# Design review: a minibinder for the xanthomonalisin PKD domain

The target is the PKD domain of xanthomonalisin from Xanthomonas sp.

Target sequence: TNAPPVANFSVATTGLVATFTDSSTDSDGSIASHAWTFGDGSTSTATSPSHTYSAAGTYSVAETVTDNAGATSTKTSSVTVSSSGGTG

Starting binder sequence: SRARRAWAKKLLEVYEKTEEKFAKNPNSPKMRELGNRLIDVMELAQYDVAEALKLLEELEKAIEAQ

The two are predicted to dock like this:
């Protein structure tokens, strides 16, 4: 029986950009896919995506990982971005 | 299982479709709502992948309508 994966990630923000680093694990199989929702209606299937929000706010972000047997795990986090990082 | 394989395939299809819809309308409150529903479906898949697949298919239709 395949053990389910364990979703995990960290996030760093700069202005409206959130950069995610995947740290998900699967003890007896490999992770076959990553699926992200960013709380603004967008998604990504990148392993460690970088997402630029169009507006400042607090968003519920989720990463779902799926192993080769189709078992999944989801981690969610609140991510706050702001527009104060302008260039000059 | 067959349900888990179907889930994994459909999930990737829905994510690709969602990316396309978001790119065309990135400030849609409806797409934000659908993204939150997707989170709930994915959490359910850890426990009941057959029901999660059913809900994912319903959610896909709502996303396509955007």
């Amino acid at each position: 029986t395949n053990a389910p994966p364990v979703a995990n990630f960290s996030v760093a923000t700069t202005g409206l950009v959130a950069t995610f680093t995947d740290s998900s694990t699967d003890s007896d199989g490999s992770i076959a896919s990553h699926a992200w929702t960013f709380g603004d209606g967008s998604t990504s299937t990148a392993t460690s995506p970088s997402h630029t929000y169009s507006a400042a706010g607090t968003y519920s972000v989720a990463e779902t990982v799926t192993d080769n047997a189709g078992a999944t795990s989801t981690k969610t986090s609140s991510v706050t971005v702001s527009s104060s990082g302008g260039t000059g | 299982s067959r349900a888990r394989r179907a889930w994994a395939k459909k999930l990737l299809e829905v994510y690709e479709k969602t990316e396309e819809k978001f790119a065309k309308n990135p400030n849609s409150p409806k797409m934000r709502e659908l993204g939150n529903r997707l989170i709930d479906v994915m959490e359910l898949a850890q426990y009941d992948v057959a029901e999660a697949l059913k809900l994912l298919e319903e959610l896909e239709k709502a996303i396509e309508a955007q």

All structures here are computed models, and the binding outcomes drawn from them are predictions, not measurements.

Step 1. L11F+T18A+M42L alters both binder helices. In helix 1, L11 grazes target A35, T64 and T66, and T18 rests on target T43; in helix 2, M42 lies against target T64. The variant scores far below the starting design. It has no reliable modeled placement on the target, and the loss cannot be assigned to any one mutation.

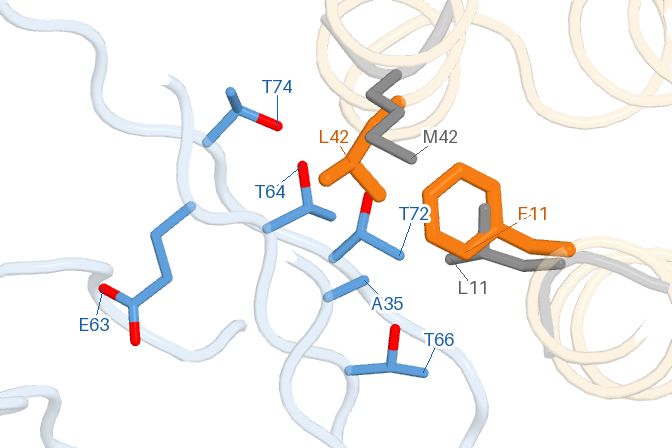
M42L and L11F, overlaid on the starting pose near target A35, T64 and T66, with old side chains gray, new ones orange and target residues blue. The close-ups each come from a single predicted structure, whose polar contacts are dashed; the text follows the consensus of the predictions, so the two can differ.

Step 2. F22R+M42Q+Q46Y replaces the helix 1 ring that covers target loop residues D40, G41 and S42, along with two helix 2 residues touching target T64 and S73. Predicted binding is much weaker, and the starting design stays. The model finds no convincing complex, leaving the individual effects unknown.

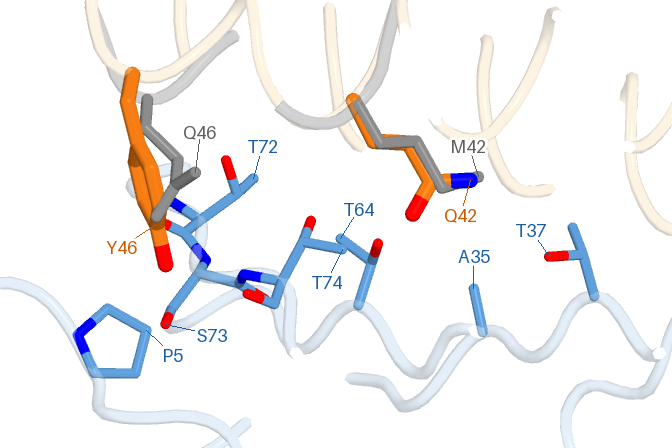
Q46Y and M42Q, overlaid on the starting pose near target T37, T64 and S73.

Step 3. Y15I changes a helix 1 tyrosine that spreads across target A35, W36, T37, T43 and T45 and has a backbone hydrogen bond with T43. The variant comes out far ahead in the prediction and becomes the current lead. I15 keeps that bond and touches target A35, T43, S44 and T45. Binder L11 settles onto target T64 and binder M42 onto target T37, while contacts with target G70 and S73 lapse. A smaller side chain probably lets the helices seat better against the sheet.

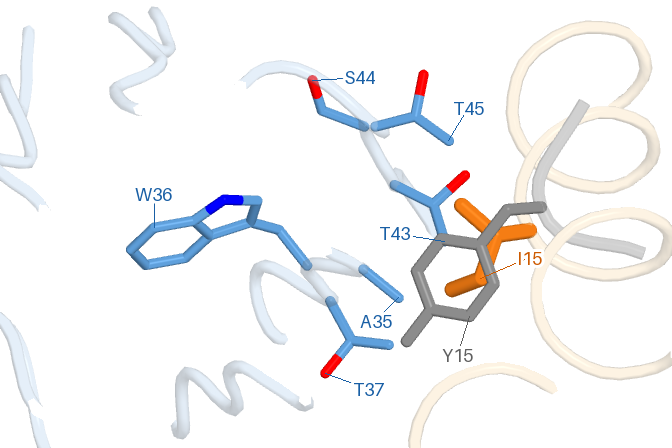
Y15I beside target A35, W36, T37 and T43 to T45.

Step 4. G35N adds a side chain in helix 2, where glycine only brushes target G41. Predicted binding is essentially unchanged, so the mutation is not kept. The asparagine hydrogen-bonds to the backbone of target G39, G41 and S42. These bonds may only repay the cost of stripping water from the polar groups.

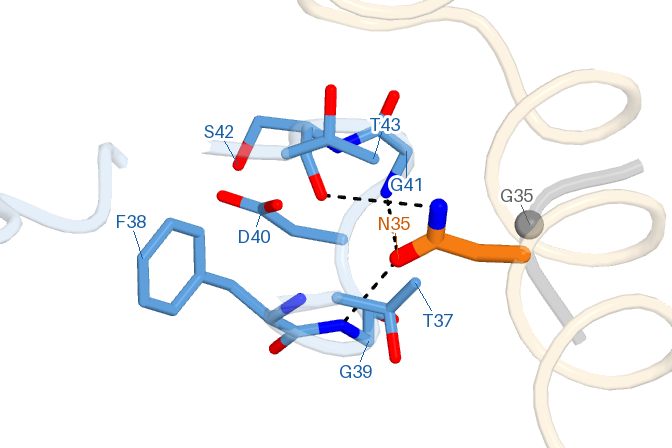
G35N beside the target stretch from T37 to T43.

Step 5. I15T puts a polar residue in place of the isoleucine touching target A35, T43, S44 and T45. It scores level with the current lead, which stands. Threonine retains everything but the S44 contact. Both residues are compact and beta-branched, suggesting that size and shape matter more here than hydrophobicity.

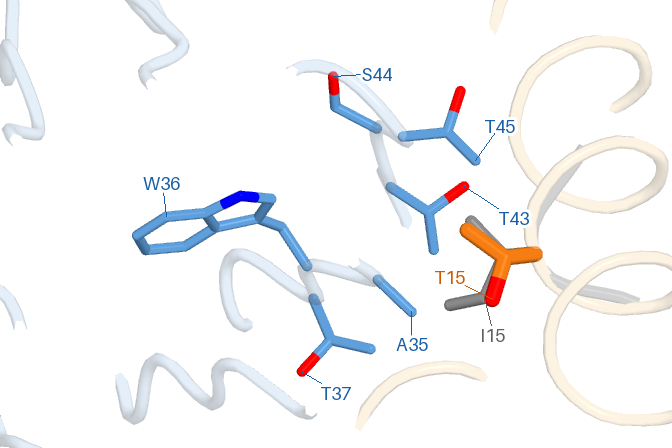
I15T with target A35 and T43 to T45.

Step 6. E16A trims a helix 1 glutamate that just reaches target T45. The mutation is predicted to be harmless but brings no gain, and is left out. Alanine makes no lasting target contact, so this position appears peripheral.

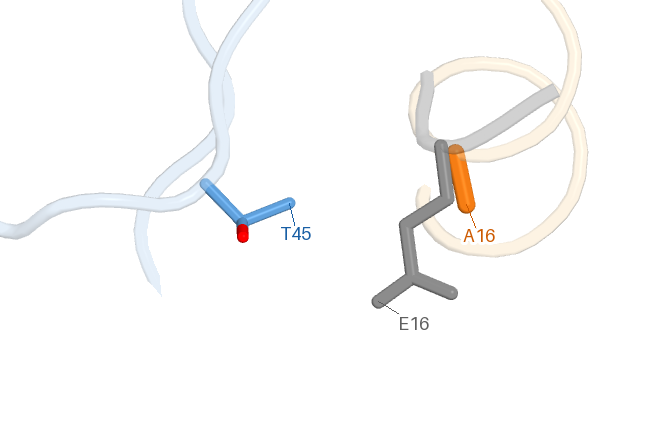
E16A next to target T45.

Step 7. E19M+F22Y+G35R changes three binder residues facing one target loop. E19 has a backbone hydrogen bond with target T43, F22 covers target D40 to S42, and G35 skims target G41. The combination is predicted to impair binding severely and is dropped. No dependable binding arrangement emerges. Arginine may crowd the space that glycine leaves, but its effect is not isolated.

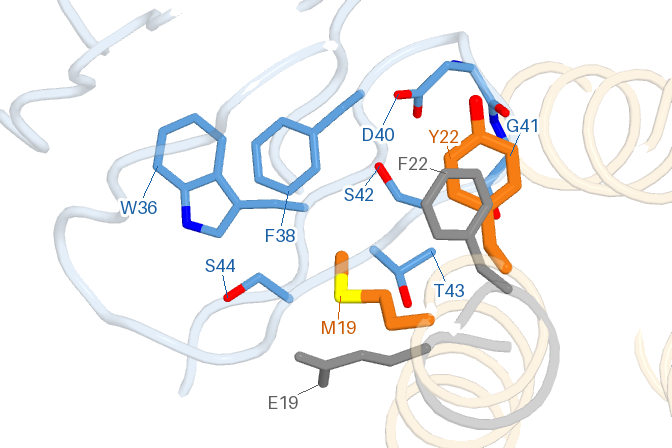
E19M and F22Y, overlaid on the current lead's pose near target D40 to S44.

Step 8. M42Q, now on its own, replaces the methionine lying against target T37 and A62. It scores above the current lead and takes its place. Glutamine hydrogen-bonds to target T37 and T64 and forms a backbone hydrogen bond with target T74. Elsewhere, binder R4, N36 and E43 gain contacts with target T72, G39 and T76, respectively, while binder I15 loses target T45. An amide of about methionine's length likely suits this patch because it can pair with exposed threonine hydroxyls.

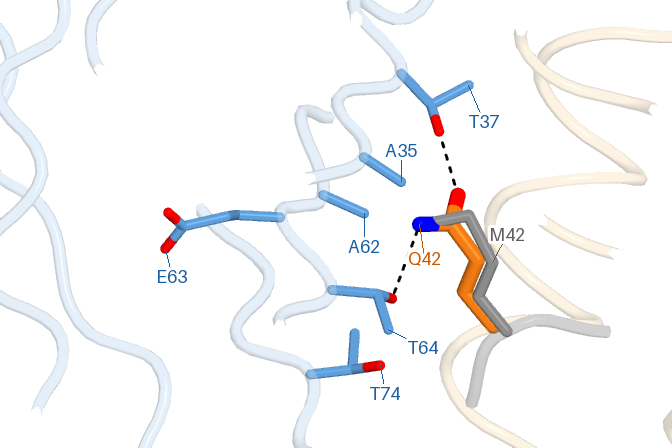
M42Q among target T37, A62, T64 and T74.

Step 9. F22A+G35N+N36Q acts where binder F22 covers target D40 to S42, G35 lightly touches target T37 and G41, and N36 bonds to the backbone of target G39. Predicted binding is stronger, and all three mutations carry forward. N35 lies against target T37, G39 and G41 and hydrogen-bonds to the target backbone from G39 through S42. A22 touches only target S42, and Q36 grazes target S60. Binder R4 loses target T72, and binder L11 loses target A35. Removing the ring may let the loop fit around the asparagine, but no single mutation can take the credit: G35N alone was neutral on an earlier lead.

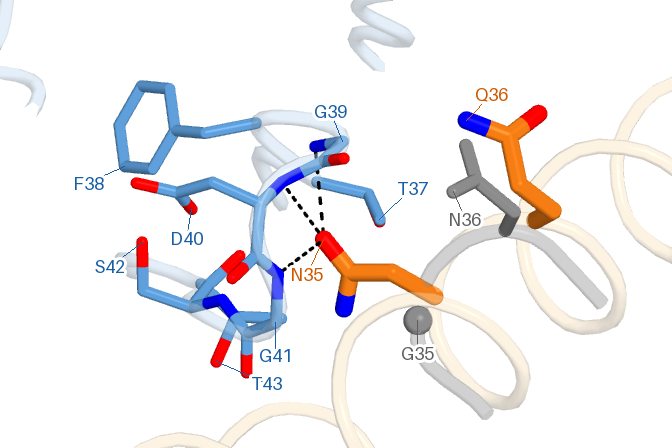
G35N and N36Q along target T37 to T43.

Step 10. L38F enlarges a helix 2 leucine resting on target T37. The variant comes out behind in the prediction and is set aside. Phenylalanine still touches T37, and binder R4 and L11 even gain contacts with target G70 and A35. The contacts do not explain the decline, though a rigid ring may fit less comfortably here.

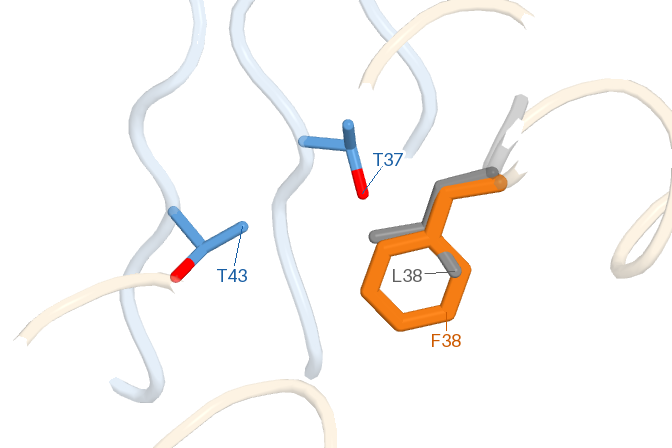
L38F near target T37 and T43.

Step 11. E43W replaces a helix 2 glutamate that both touches and hydrogen-bonds to target T76. This is predicted to be harmful, and glutamate stays. Tryptophan keeps the contact without the bond, suggesting that a large aromatic surface is a poor substitute for a polar partner to this threonine.

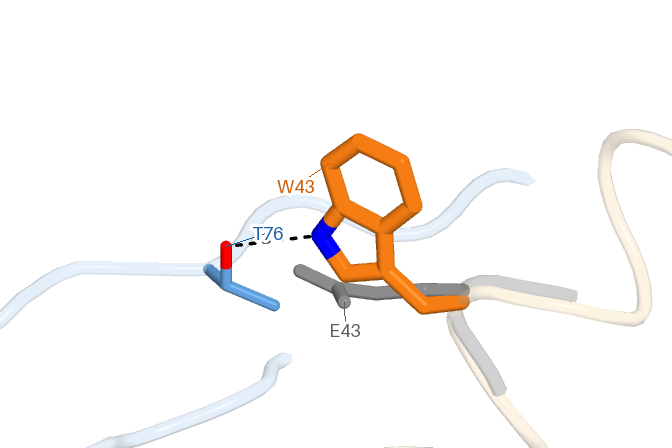
E43W beside target T76.

Step 12. Q42S shortens the binder glutamine that bonds to target T37 and T64. The variant scores below the current lead and is not adopted. The serine touches T64 but makes neither bond. Binder N35 and I39 also lose their contacts with target T37, and N35 its bond to target S42, although helix 1 picks up some contacts. Polarity alone seems insufficient; the side chain probably needs glutamine's reach.

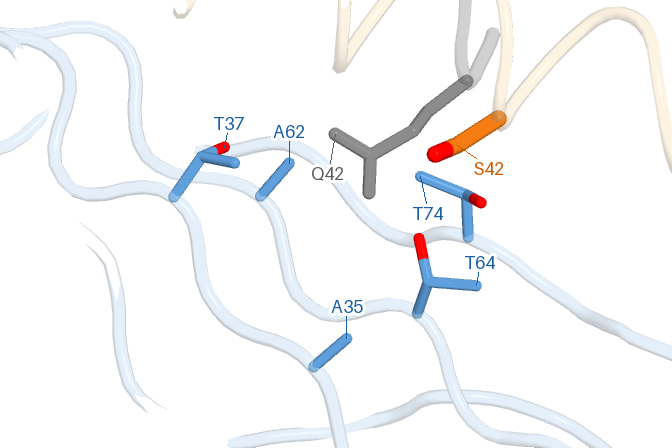
Q42S with target T37, A62, T64 and T74.

Step 13. E19L removes a charge in helix 1, at a residue linked to target T43 by a backbone hydrogen bond. The prediction shows no real difference, and the current lead holds. The bond survives with leucine, so it evidently does not need the carboxylate.

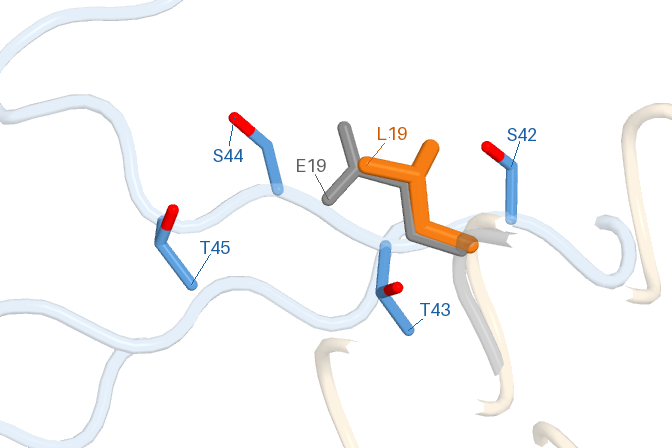
E19L alongside target S42 to T45.

Step 14. Q46N shortens a helix 2 glutamine that lies against target T74 and bonds to its backbone. Predicted binding stays about the same, and glutamine is retained. Asparagine keeps the bond but gives up the packing, while binder Q42 gains both kinds of contact with T74, which may compensate.

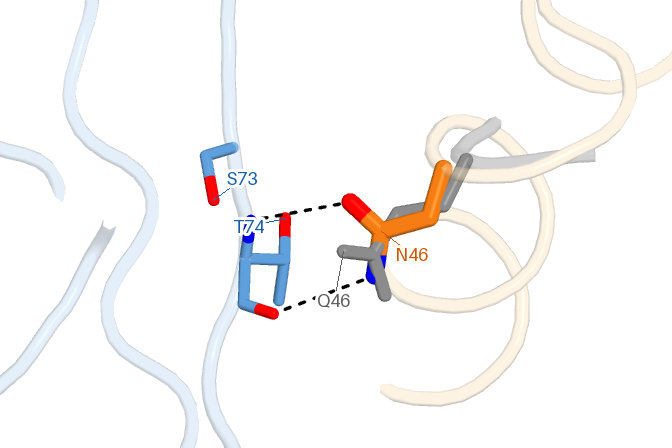
Q46N near target S73 and T74.

Step 15. N35H swaps out the binder asparagine that touches target T37 and bonds to the target backbone from G39 through S42. The variant falls far behind in the prediction and is discarded. The model can no longer place the binder with confidence. Since both glycine and asparagine are accommodated here, the histidine ring is probably too bulky or wrongly shaped for this loop.

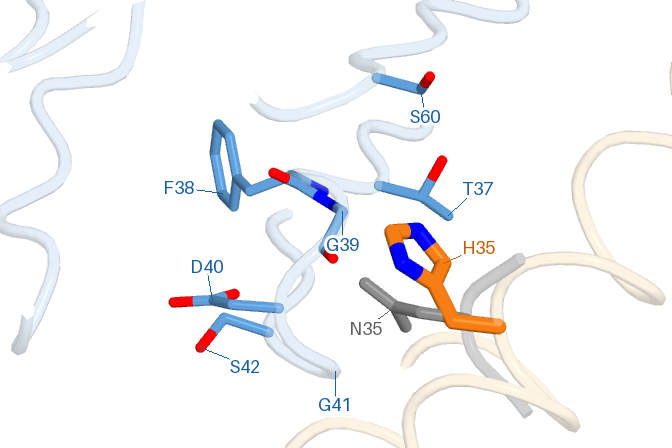
N35H near target T37 to S42 and S60.

Step 16. I39T changes a helix 2 isoleucine spanning target T37, S60 and A62. It is predicted to impair binding greatly, so isoleucine remains. The threonine bonds to target T37 and touches A62 but no longer reaches S60. Among other shifts, binder N35 loses its packing with target T37, and binder E43 with target T76. The new bond apparently cannot replace the lost nonpolar bulk. The same substitution was neutral at binder position 15, so its cost depends on the site.

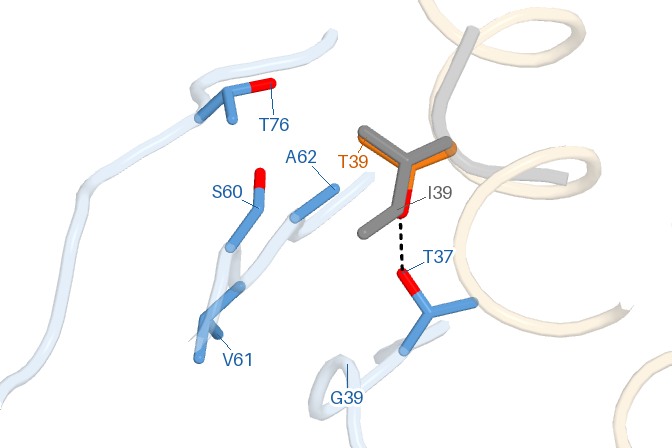
I39T among target T37, S60 and A62.

Step 17. T18H replaces a helix 1 threonine resting on target T43. Predicted binding is far weaker, and the current lead is unchanged. Histidine keeps that contact and adds a bond to the backbone of target G41, while binder L12 gains target T45. These contacts do not account for the drop; the ring may fit poorly beside the loop or be costly to bury.

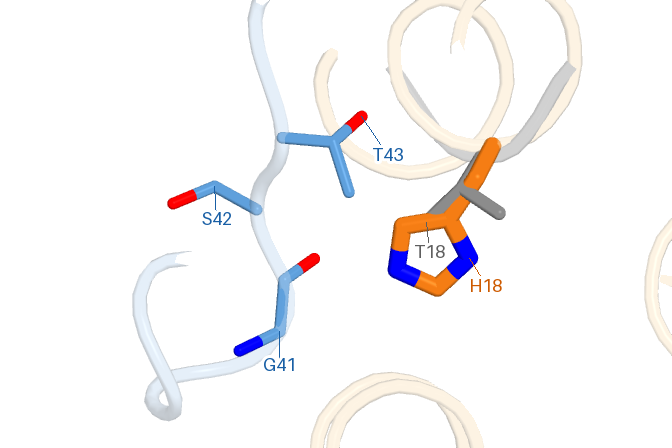
T18H beside target G41, S42 and T43.

Step 18. Q46E puts a negative charge on the binder residue that touches target T74 and bonds to its backbone. It scores on a par with the current lead and is not carried forward. The bond persists without the packing, and binder R4 regains target T72. This position seems to accept several polar side chains that can maintain the bond.

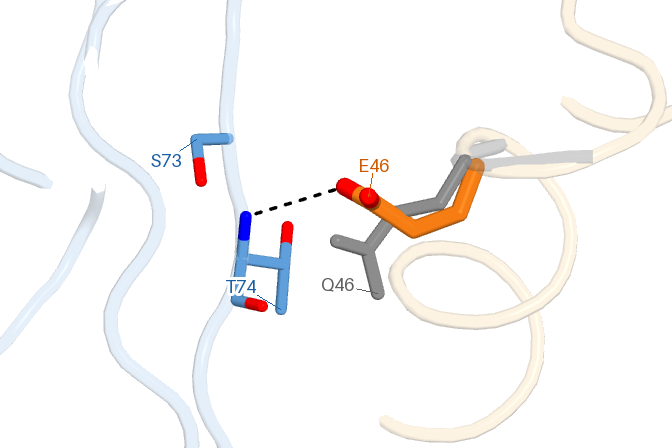
Q46E next to target S73 and T74.

Step 19. Q36W+E43M+Q46R changes three helix 2 residues: Q36 skims target S60, E43 bonds to target T76, and Q46 bonds to the backbone of target T74. The variant scores far below the current lead and is dropped. It yields no trustworthy complex. Losing the T76 bond may contribute, as suggested by E43W, but the three effects cannot be separated.

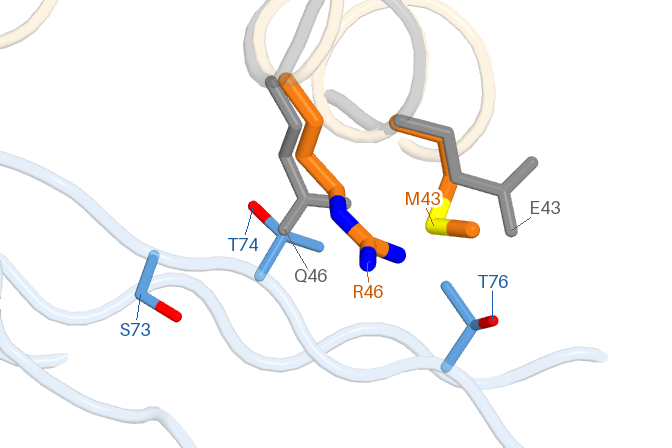
E43M and Q46R, overlaid on the current lead's pose near target S73, T74 and T76.

The best design overall is the one from step 9, carrying Y15I+F22A+G35N+N36Q+M42Q. Its predicted binding is far stronger than that of the starting design, and its interface is modeled with confidence.

Final binder sequence: SRARRAWAKKLLEVIEKTEEKAAKNPNSPKMRELNQRLIDVQELAQYDVAEALKLLEELEKAIEAQ

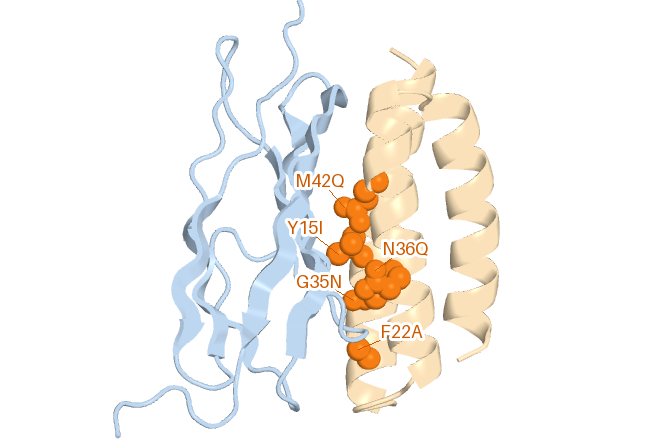
The final complex, with the target pale blue, the binder pale orange and side chains that differ from the start as orange spheres.

The predictions favor a close fit of modestly sized side chains against the target's threonine-rich sheet and its G39 to T45 loop. On binder helix 1, they favor compact, branched isoleucine or threonine over tyrosine at position 15, facing target A35 and T43, and threonine over histidine at 18. On helix 2, they favor leucine at 38 against target T37 and nonpolar isoleucine at 39 across target T37, S60 and A62.

The preferred polar residues are glutamine at binder position 42, long enough to bridge target T37 and T64, and glutamate at 43, paired with target T76. Asparagine at binder position 35 engages the target loop backbone, though its predicted benefit appears only together with A22 and Q36. Binder positions 16 and 19 tolerate the nonpolar replacements tried, and 46 accepts glutamine, asparagine or glutamate. Other modeled contacts, including binder W7 with target T72, N27 with target S54, and R32 with target D40 and Y59, remain untested.

The predictions disfavor the rings tried at binder positions 15, 18, 35, 38 and 43, as well as threonine at 39 and serine at 42. An added hydrogen bond is no guarantee of stronger predicted binding here, especially when it comes with extra bulk or lost packing.